Scientist: The target is a bacterial HPt domain-containing protein: MIYGKKSMNKQEIEFQESFLIIQKNYILKLQKQILRINIIKTELKADPPDENLLKELYQLAHSICGSSAMFNLLRISDIACELESLLKAILNSNTKYTNQYSQIVDLINQLNNKLSELEN

The starting minibinder is: SDIRKSSREINRLIQKLMESIKNGDKVDVKIIEEIIKLLDDNPDFSEEVAELYKPIKKFLDKVQ

Predicted complex (target, then binder):
Amino acid sequence: MIYGKKSMNKQEIEFQESFLIIQKNYILKLQKQILRINIIKTELKADPPDENLLKELYQLAHSICGSSAMFNLLRISDIACELESLLKAILNSNTKYTNQYSQIVDLINQLNNKLSELEN
Amino acid sequence: SDIRKSSREINRLIQKLMESIKNGDKVDVKIIEEIIKLLDDNPDFSEEVAELYKPIKKFLDKVQ
């Protein structure tokens, strides 16, 4: 068939519209999570570590790593998953926080840059 | 992490489903069923499961 593409039926349209709405709502949640991450960034010091802030940052990174990928925000998910892995290694004493502080800050800056790209 | 693998597979299946719809291809019900299974198997997705589960399940019921 020269034009092989057929029109979407009502159920297909409704599914796509529902996914887009849920994705938009997720982006609002993501903005709030990254806002909290930025507050944590300003409170973190290169030395000494703050274990409670690092645990909260880990939990936020874990949530963003999983959820953003499901909504096709793959660059944000990749950055969040890298941050999660780094924080897990620090919290499990497999690497020293002071050696990784600048990388933590850099990954947060990358999250902000990618979120900004979505908003434009 | 386990959440990374699960979420990437859910995304891959959702994108495959969306592409089939966009191209006018026959929707493969097994893809929808696998998305639901992955959502059910992952407690870390509790809020996102509730938000995605309903429209996906509704779509499955209507295309069967």

What is the site like?

Colleague: Mostly helical. The target offers a hydrophobic patch around Phe15, Phe19 and Met70, flanked by Lys29 and Asp78. Every structure and outcome here is computed, not measured. Edited positions are the binder's, and the residues they touch are the target's.

Scientist: Take arginine 8 to histidine, isoleucine 21 to proline and lysine 22 to tyrosine. Arg8 bonds to Ser77 and Asp78, Ile21 rests on Met8, Glu12 and Gln16, and Lys22 grazes Lys5. Which way does predicted binding move?

Colleague: Downward. Tyr22 gains a backbone hydrogen bond with Lys5, but His8 loses the Asp78 salt bridge, and proline probably strains the first helix.

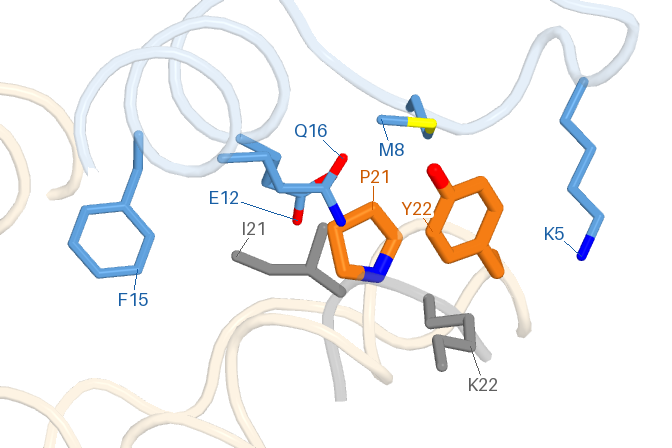
Isoleucine 21 to proline and lysine 22 to tyrosine near Lys5, Met8 and Glu12, with old side chains gray, new ones orange and target residues blue. Only one of the repeated predictions is pictured each time, with dashes for its possible hydrogen bonds; a bond that most other predictions lack is treated as absent in the text.

Scientist: Try serine 1 to aspartate, arginine 4 to glutamate and isoleucine 14 to leucine. Ser1 is free, Arg4 pairs with Asp78, and Ile14 meets Phe19. Is modelled binding preserved, improved or reduced?

Colleague: Preserved, so the parent stays. Glu4 lies against Cys65 and Cys81, and Leu14 only brushes the patch. Arg4's salt bridge seems dispensable, perhaps because Arg8 also serves Asp78.

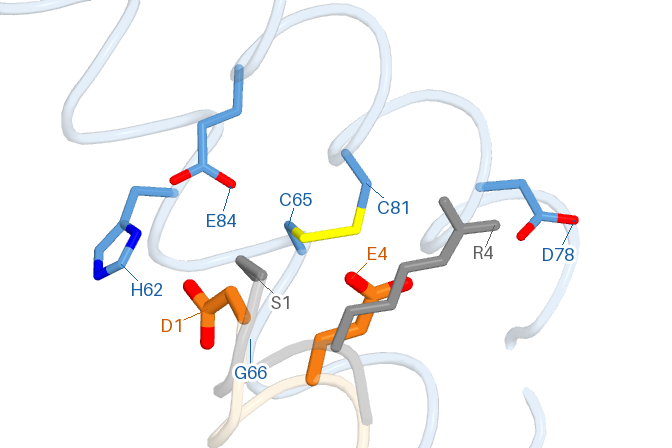
Arginine 4 to glutamate and serine 1 to aspartate, with Cys65, Asp78 and Cys81.

Scientist: Would it bind better or worse after isoleucine 21 to glutamine, lysine 22 to tyrosine and glutamate 51 to leucine? Glu51 skims Ile22.

Colleague: Worse, the prediction says. Leu51 settles against Ile22, but Gln21 keeps only Glu12. A polar side chain may cover Met8 poorly.

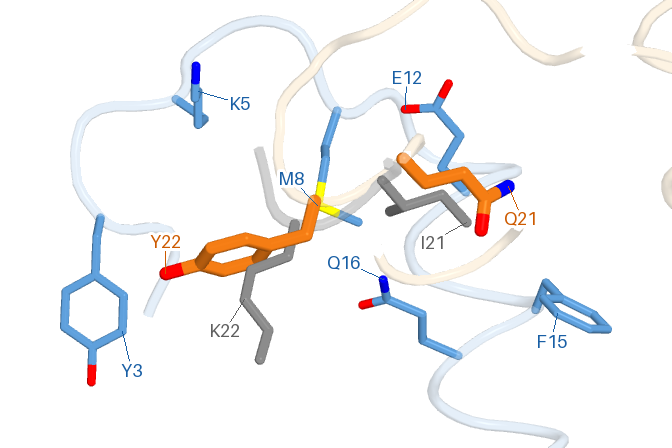
Isoleucine 21 to glutamine and lysine 22 to tyrosine near Met8, Glu12 and Gln16.

Scientist: Are isoleucine 21 to valine, asparagine 23 to lysine and phenylalanine 59 to tyrosine tolerated? Asn23 grazes Lys5, and Phe59 covers Gln11, Glu12 and Phe15.

Colleague: No, predicted affinity drops. Tyr59 keeps those partners and Lys23 gains a backbone hydrogen bond with Lys6. Valine, apparently too short, loses Met8 and Gln16.

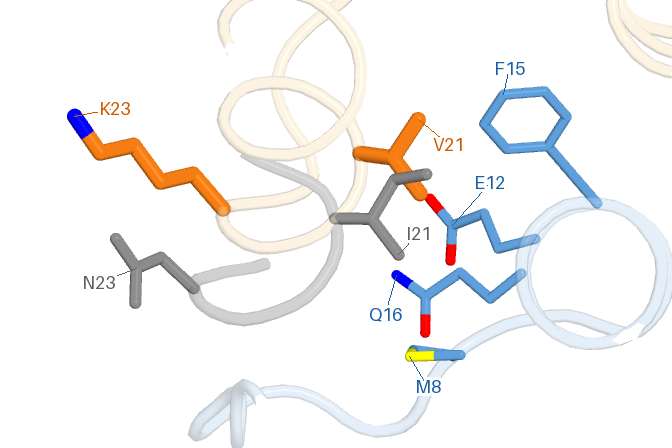
Isoleucine 21 to valine and asparagine 23 to lysine near Met8, Glu12 and Gln16.

Scientist: Consider isoleucine 14 to leucine, methionine 18 to leucine and lysine 62 to glutamine. Met18 touches Phe15, Gln16 and Phe19, and Lys62 touches Gln11. An upgrade?

Colleague: Yes, a predicted upgrade, and this mutant becomes the parent. Leu14 contacts lightly, Gln62 keeps Gln11, and Leu18 sits on both phenylalanines. Leucine, less flexible than methionine, may suit those rings, though no edit is isolated.

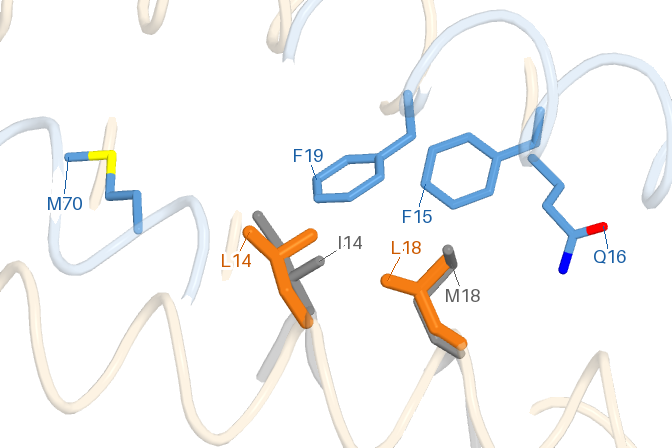
Methionine 18 to leucine and isoleucine 14 to leucine beside Phe15, Phe19 and Met70.

Scientist: Now isoleucine 3 to phenylalanine, serine 7 to glycine and glutamine 15 to methionine. Ile3 meets His62 and Gly66, Ser7 meets Gly66 and Met70, and Gln15 meets Asn72. Where does binding go?

Colleague: Sharply downward in the prediction. Phe3 and Met15 keep the old partners, while Gly7 makes only faint contact. The contacts don't explain so large a fall.

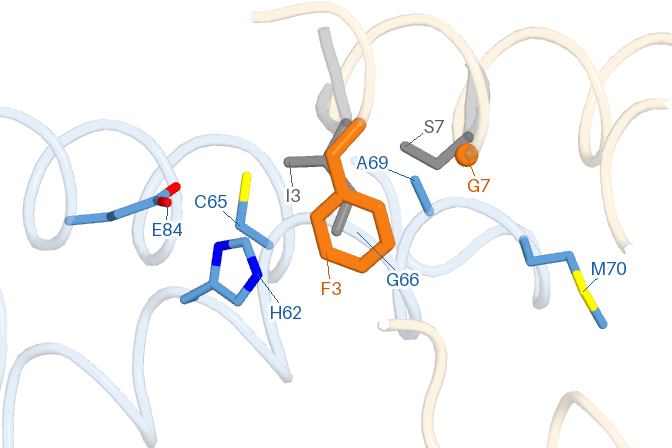
Isoleucine 3 to phenylalanine and serine 7 to glycine near His62, Gly66 and Met70.

Scientist: Is binding preserved, improved or reduced by asparagine 42 to serine, serine 46 to aspartate and phenylalanine 59 to tyrosine? Asn42 is free, and Ser46 hydrogen-bonds to Ser67.

Colleague: Predicted to be reduced, although Asp46 adds bonds to Lys29 and Ser63. Both Tyr59 mutants fare worse, so its hydroxyl is suspect, but its partners are unchanged.

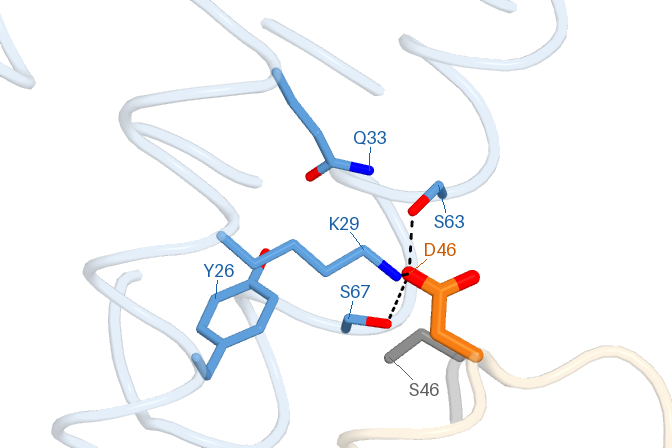
Serine 46 to aspartate beside Lys29, Ser63 and Ser67.

Scientist: Take arginine 8 to leucine, isoleucine 21 to arginine and glutamine 62 to leucine. Here Arg8 holds Leu74 and Asp78, Ile21 touches Met8, Glu12 and Phe15, and Gln62 touches Gln11. Better or worse?

Colleague: Much worse, as modelled. Leu8 meets only Ala69, and Arg21 finds no stable partner. Losing a salt bridge and hydrophobic packing together probably explains it.

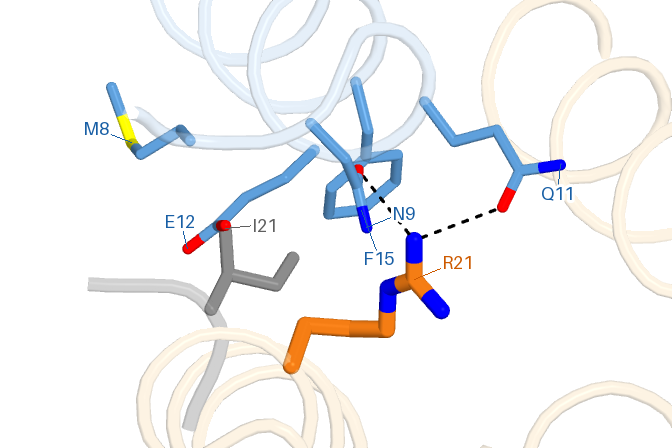
Isoleucine 21 to arginine near Met8, Glu12 and Phe15.

Scientist: Are isoleucine 3 to threonine, leucine 17 to glutamate and proline 55 to isoleucine tolerated? Leu17 leans on Phe15, and Pro55 on Ser18 and Ile22.

Colleague: Yes, with predicted affinity about unchanged. Thr3 and Glu17 lose contact, while Ile55 adds Phe15 and Phe19, possibly compensating. The parent stays.

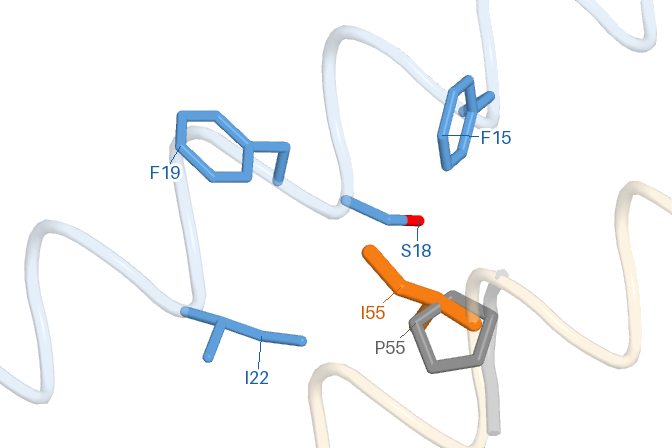
Proline 55 to isoleucine among Phe15, Ser18, Phe19 and Ile22.

Scientist: What about arginine 8 to lysine, leucine 14 to phenylalanine and glutamate 48 to proline? Leu14 brushes Phe19 and Met70, while Glu48 touches Tyr26 and pairs with Lys29. An upgrade?

Colleague: No, a large predicted downgrade. Phe14 packs more extensively, and Lys8 keeps Asp78 but loses Leu74. Pro48 gives up the salt bridge and may distort the third helix.

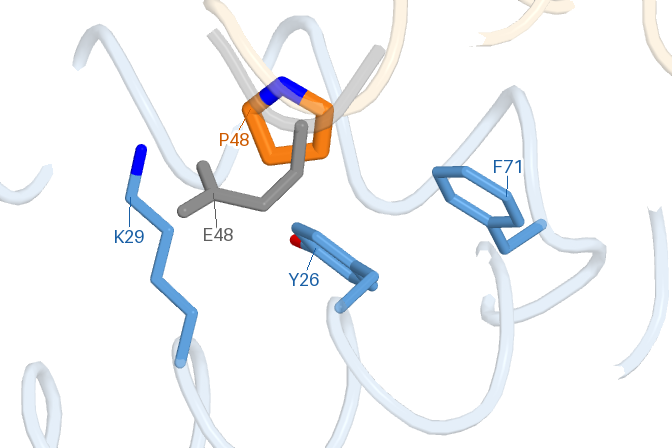
Glutamate 48 to proline beside Tyr26, Lys29 and Phe71.

Scientist: Try isoleucine 3 to phenylalanine, glutamate 51 to glutamine and proline 55 to alanine. Ile3 touches His62 and Gly66, Glu51 skims Ile22, and Pro55 touches Ser18 and Ile22. Which way does binding move?

Colleague: Upward in the prediction, making this the parent. Phe3 also reaches Met70, and Gln51 rests on Ile22. Ala55 makes little contact but may steady the helix. Any of them could contribute.

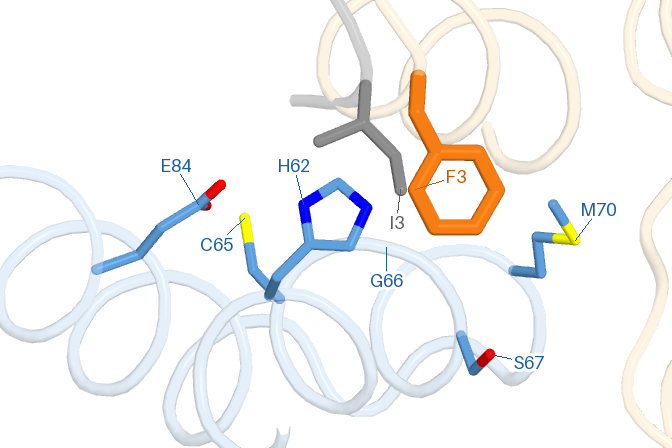
Isoleucine 3 to phenylalanine near His62, Gly66 and Met70.

Scientist: Consider isoleucine 21 to valine, phenylalanine 45 to glutamate and glutamate 48 to lysine. Phe45 now has no steady partner, and Glu48 touches Asn25, Tyr26, Lys29 and Phe71. Is binding preserved, improved or reduced?

Colleague: Greatly reduced, as computed. Val21 loses Phe15, and Lys48 retains only glancing contacts, probably repelled by Lys29.

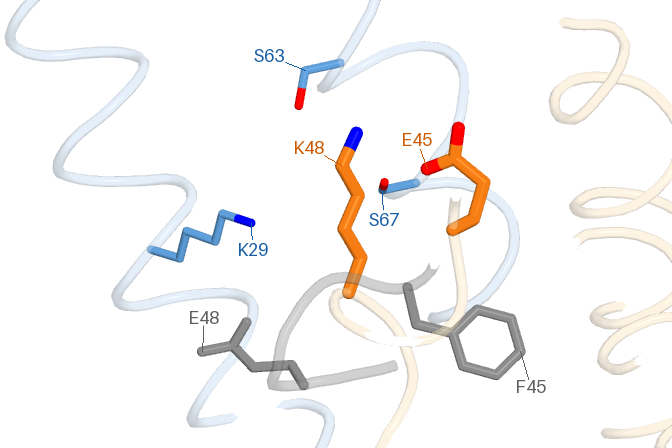
Glutamate 48 to lysine and phenylalanine 45 to glutamate near Lys29 and Ser67, with the old binder laid onto the new pose.

Scientist: Better or worse after isoleucine 10 to valine, asparagine 23 to lysine and glutamate 48 to lysine? Ile10 lies on Met70.

Colleague: Worse, the model suggests. Val10 keeps Met70, but Lys48 again forfeits the salt bridge and packing, which points to a need for negative charge there.

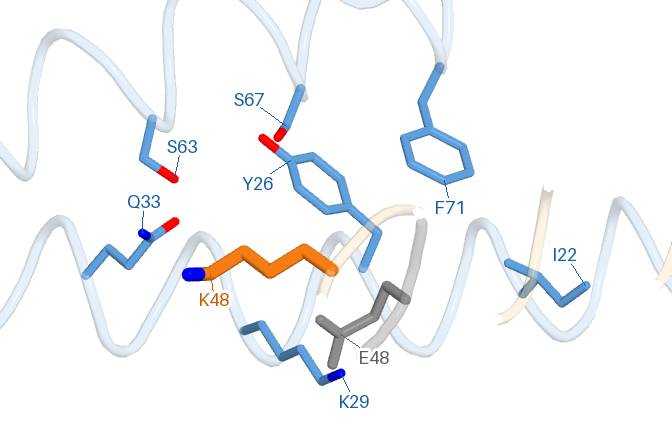
Glutamate 48 to lysine near Tyr26, Lys29 and Phe71.

Scientist: Are serine 6 to alanine, serine 7 to glycine and lysine 22 to glutamate tolerated? Ser6 is free, Ser7 hydrogen-bonds to Gly66's backbone, and Lys22 grazes Gln16.

Colleague: Yes, predicted affinity holds, and the parent stays. Gly7 loses that bond, while Glu22 forms one with Gln16. With Phe3 and Gly7 tolerated together, suspicion for their earlier mutant's fall shifts to Met15.

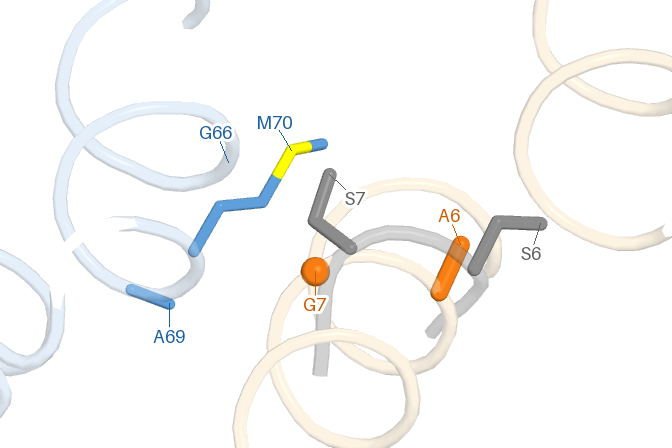
Serine 7 to glycine and serine 6 to alanine near Gly66, Ala69 and Met70.

Scientist: Take isoleucine 21 to valine, lysine 22 to phenylalanine and leucine 52 to isoleucine. Leu52 spans Phe19 and Phe71. An upgrade?

Colleague: No, a steep predicted downgrade. Val21 keeps only Glu12, Phe22 adds little, and Ile52 loses Phe19. Length and branching seem to matter against this patch.

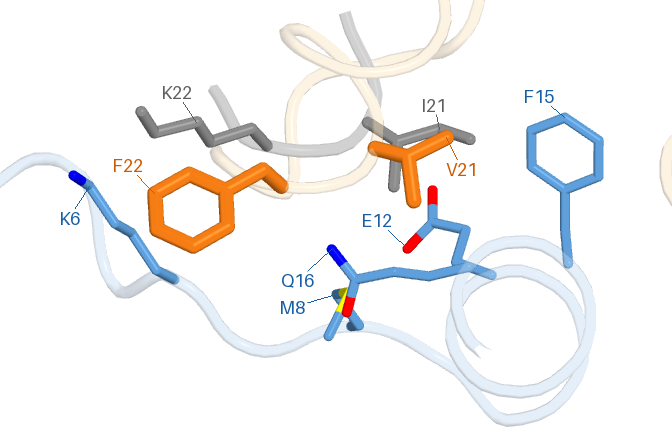
Isoleucine 21 to valine and lysine 22 to phenylalanine near Met8, Glu12 and Phe15.

Scientist: Where does binding go with lysine 5 to glutamate, serine 7 to glycine and serine 46 to aspartate? Lys5 is free, Ser7 touches Gly66 and Met70, and Ser46 skims Lys29 and Ser67.

Colleague: Nowhere; the prediction stays about level. Asp46 bonds to Lys29 and Ser67, while Gly7 loosens its contacts, so the effects may cancel or simply be small.

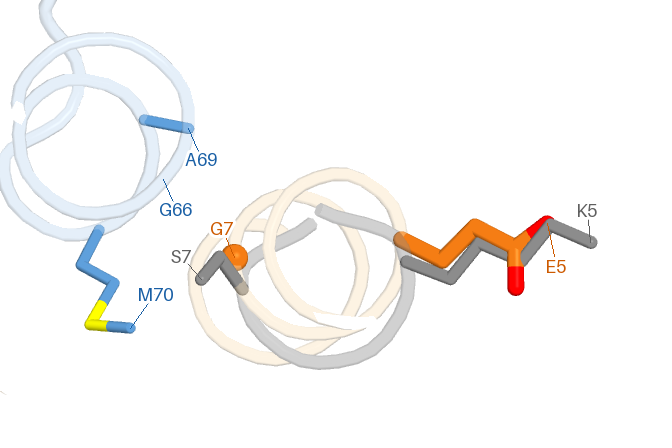
Serine 7 to glycine and lysine 5 to glutamate near Gly66, Ala69 and Met70.

Scientist: Which design is best overall?

Colleague: The current parent, predicted to bind far better than the start, with Phe3, Leu14, Leu18, Gln51, Ala55 and Gln62 carried forward: SDFRKSSREINRLLQKLLESIKNGDKVDVKIIEEIIKLLDDNPDFSEEVAQLYKAIKKFLDQVQ

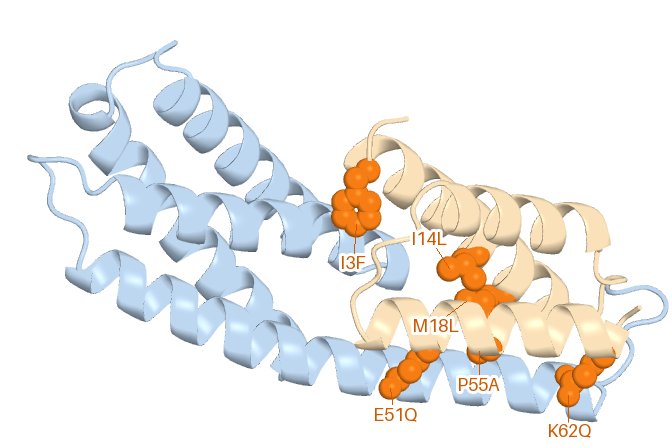
The final complex, with the target pale blue, the binder pale orange and changed side chains as orange spheres.

Scientist: So what does this target want?

Colleague: The predictions favor hydrophobic cover: the binder's Leu18, Ile21, Leu52 and Phe59 around the target's Phe15 and Phe19, and Phe3 and Ile10 on Met70. They also favor complementary charges on the flanks, with Arg8 facing Asp78 and Glu48 facing Lys29. Binder positions 4, 7 and 55 look more forgiving.

Edits always come in groups, so blame is inferred, but every mutant replacing Arg8, Ile21 or Glu48 fares worse. The predictions argue against shorter or polar side chains at 21, lysine at 48, proline at either, and possibly tyrosine at 59.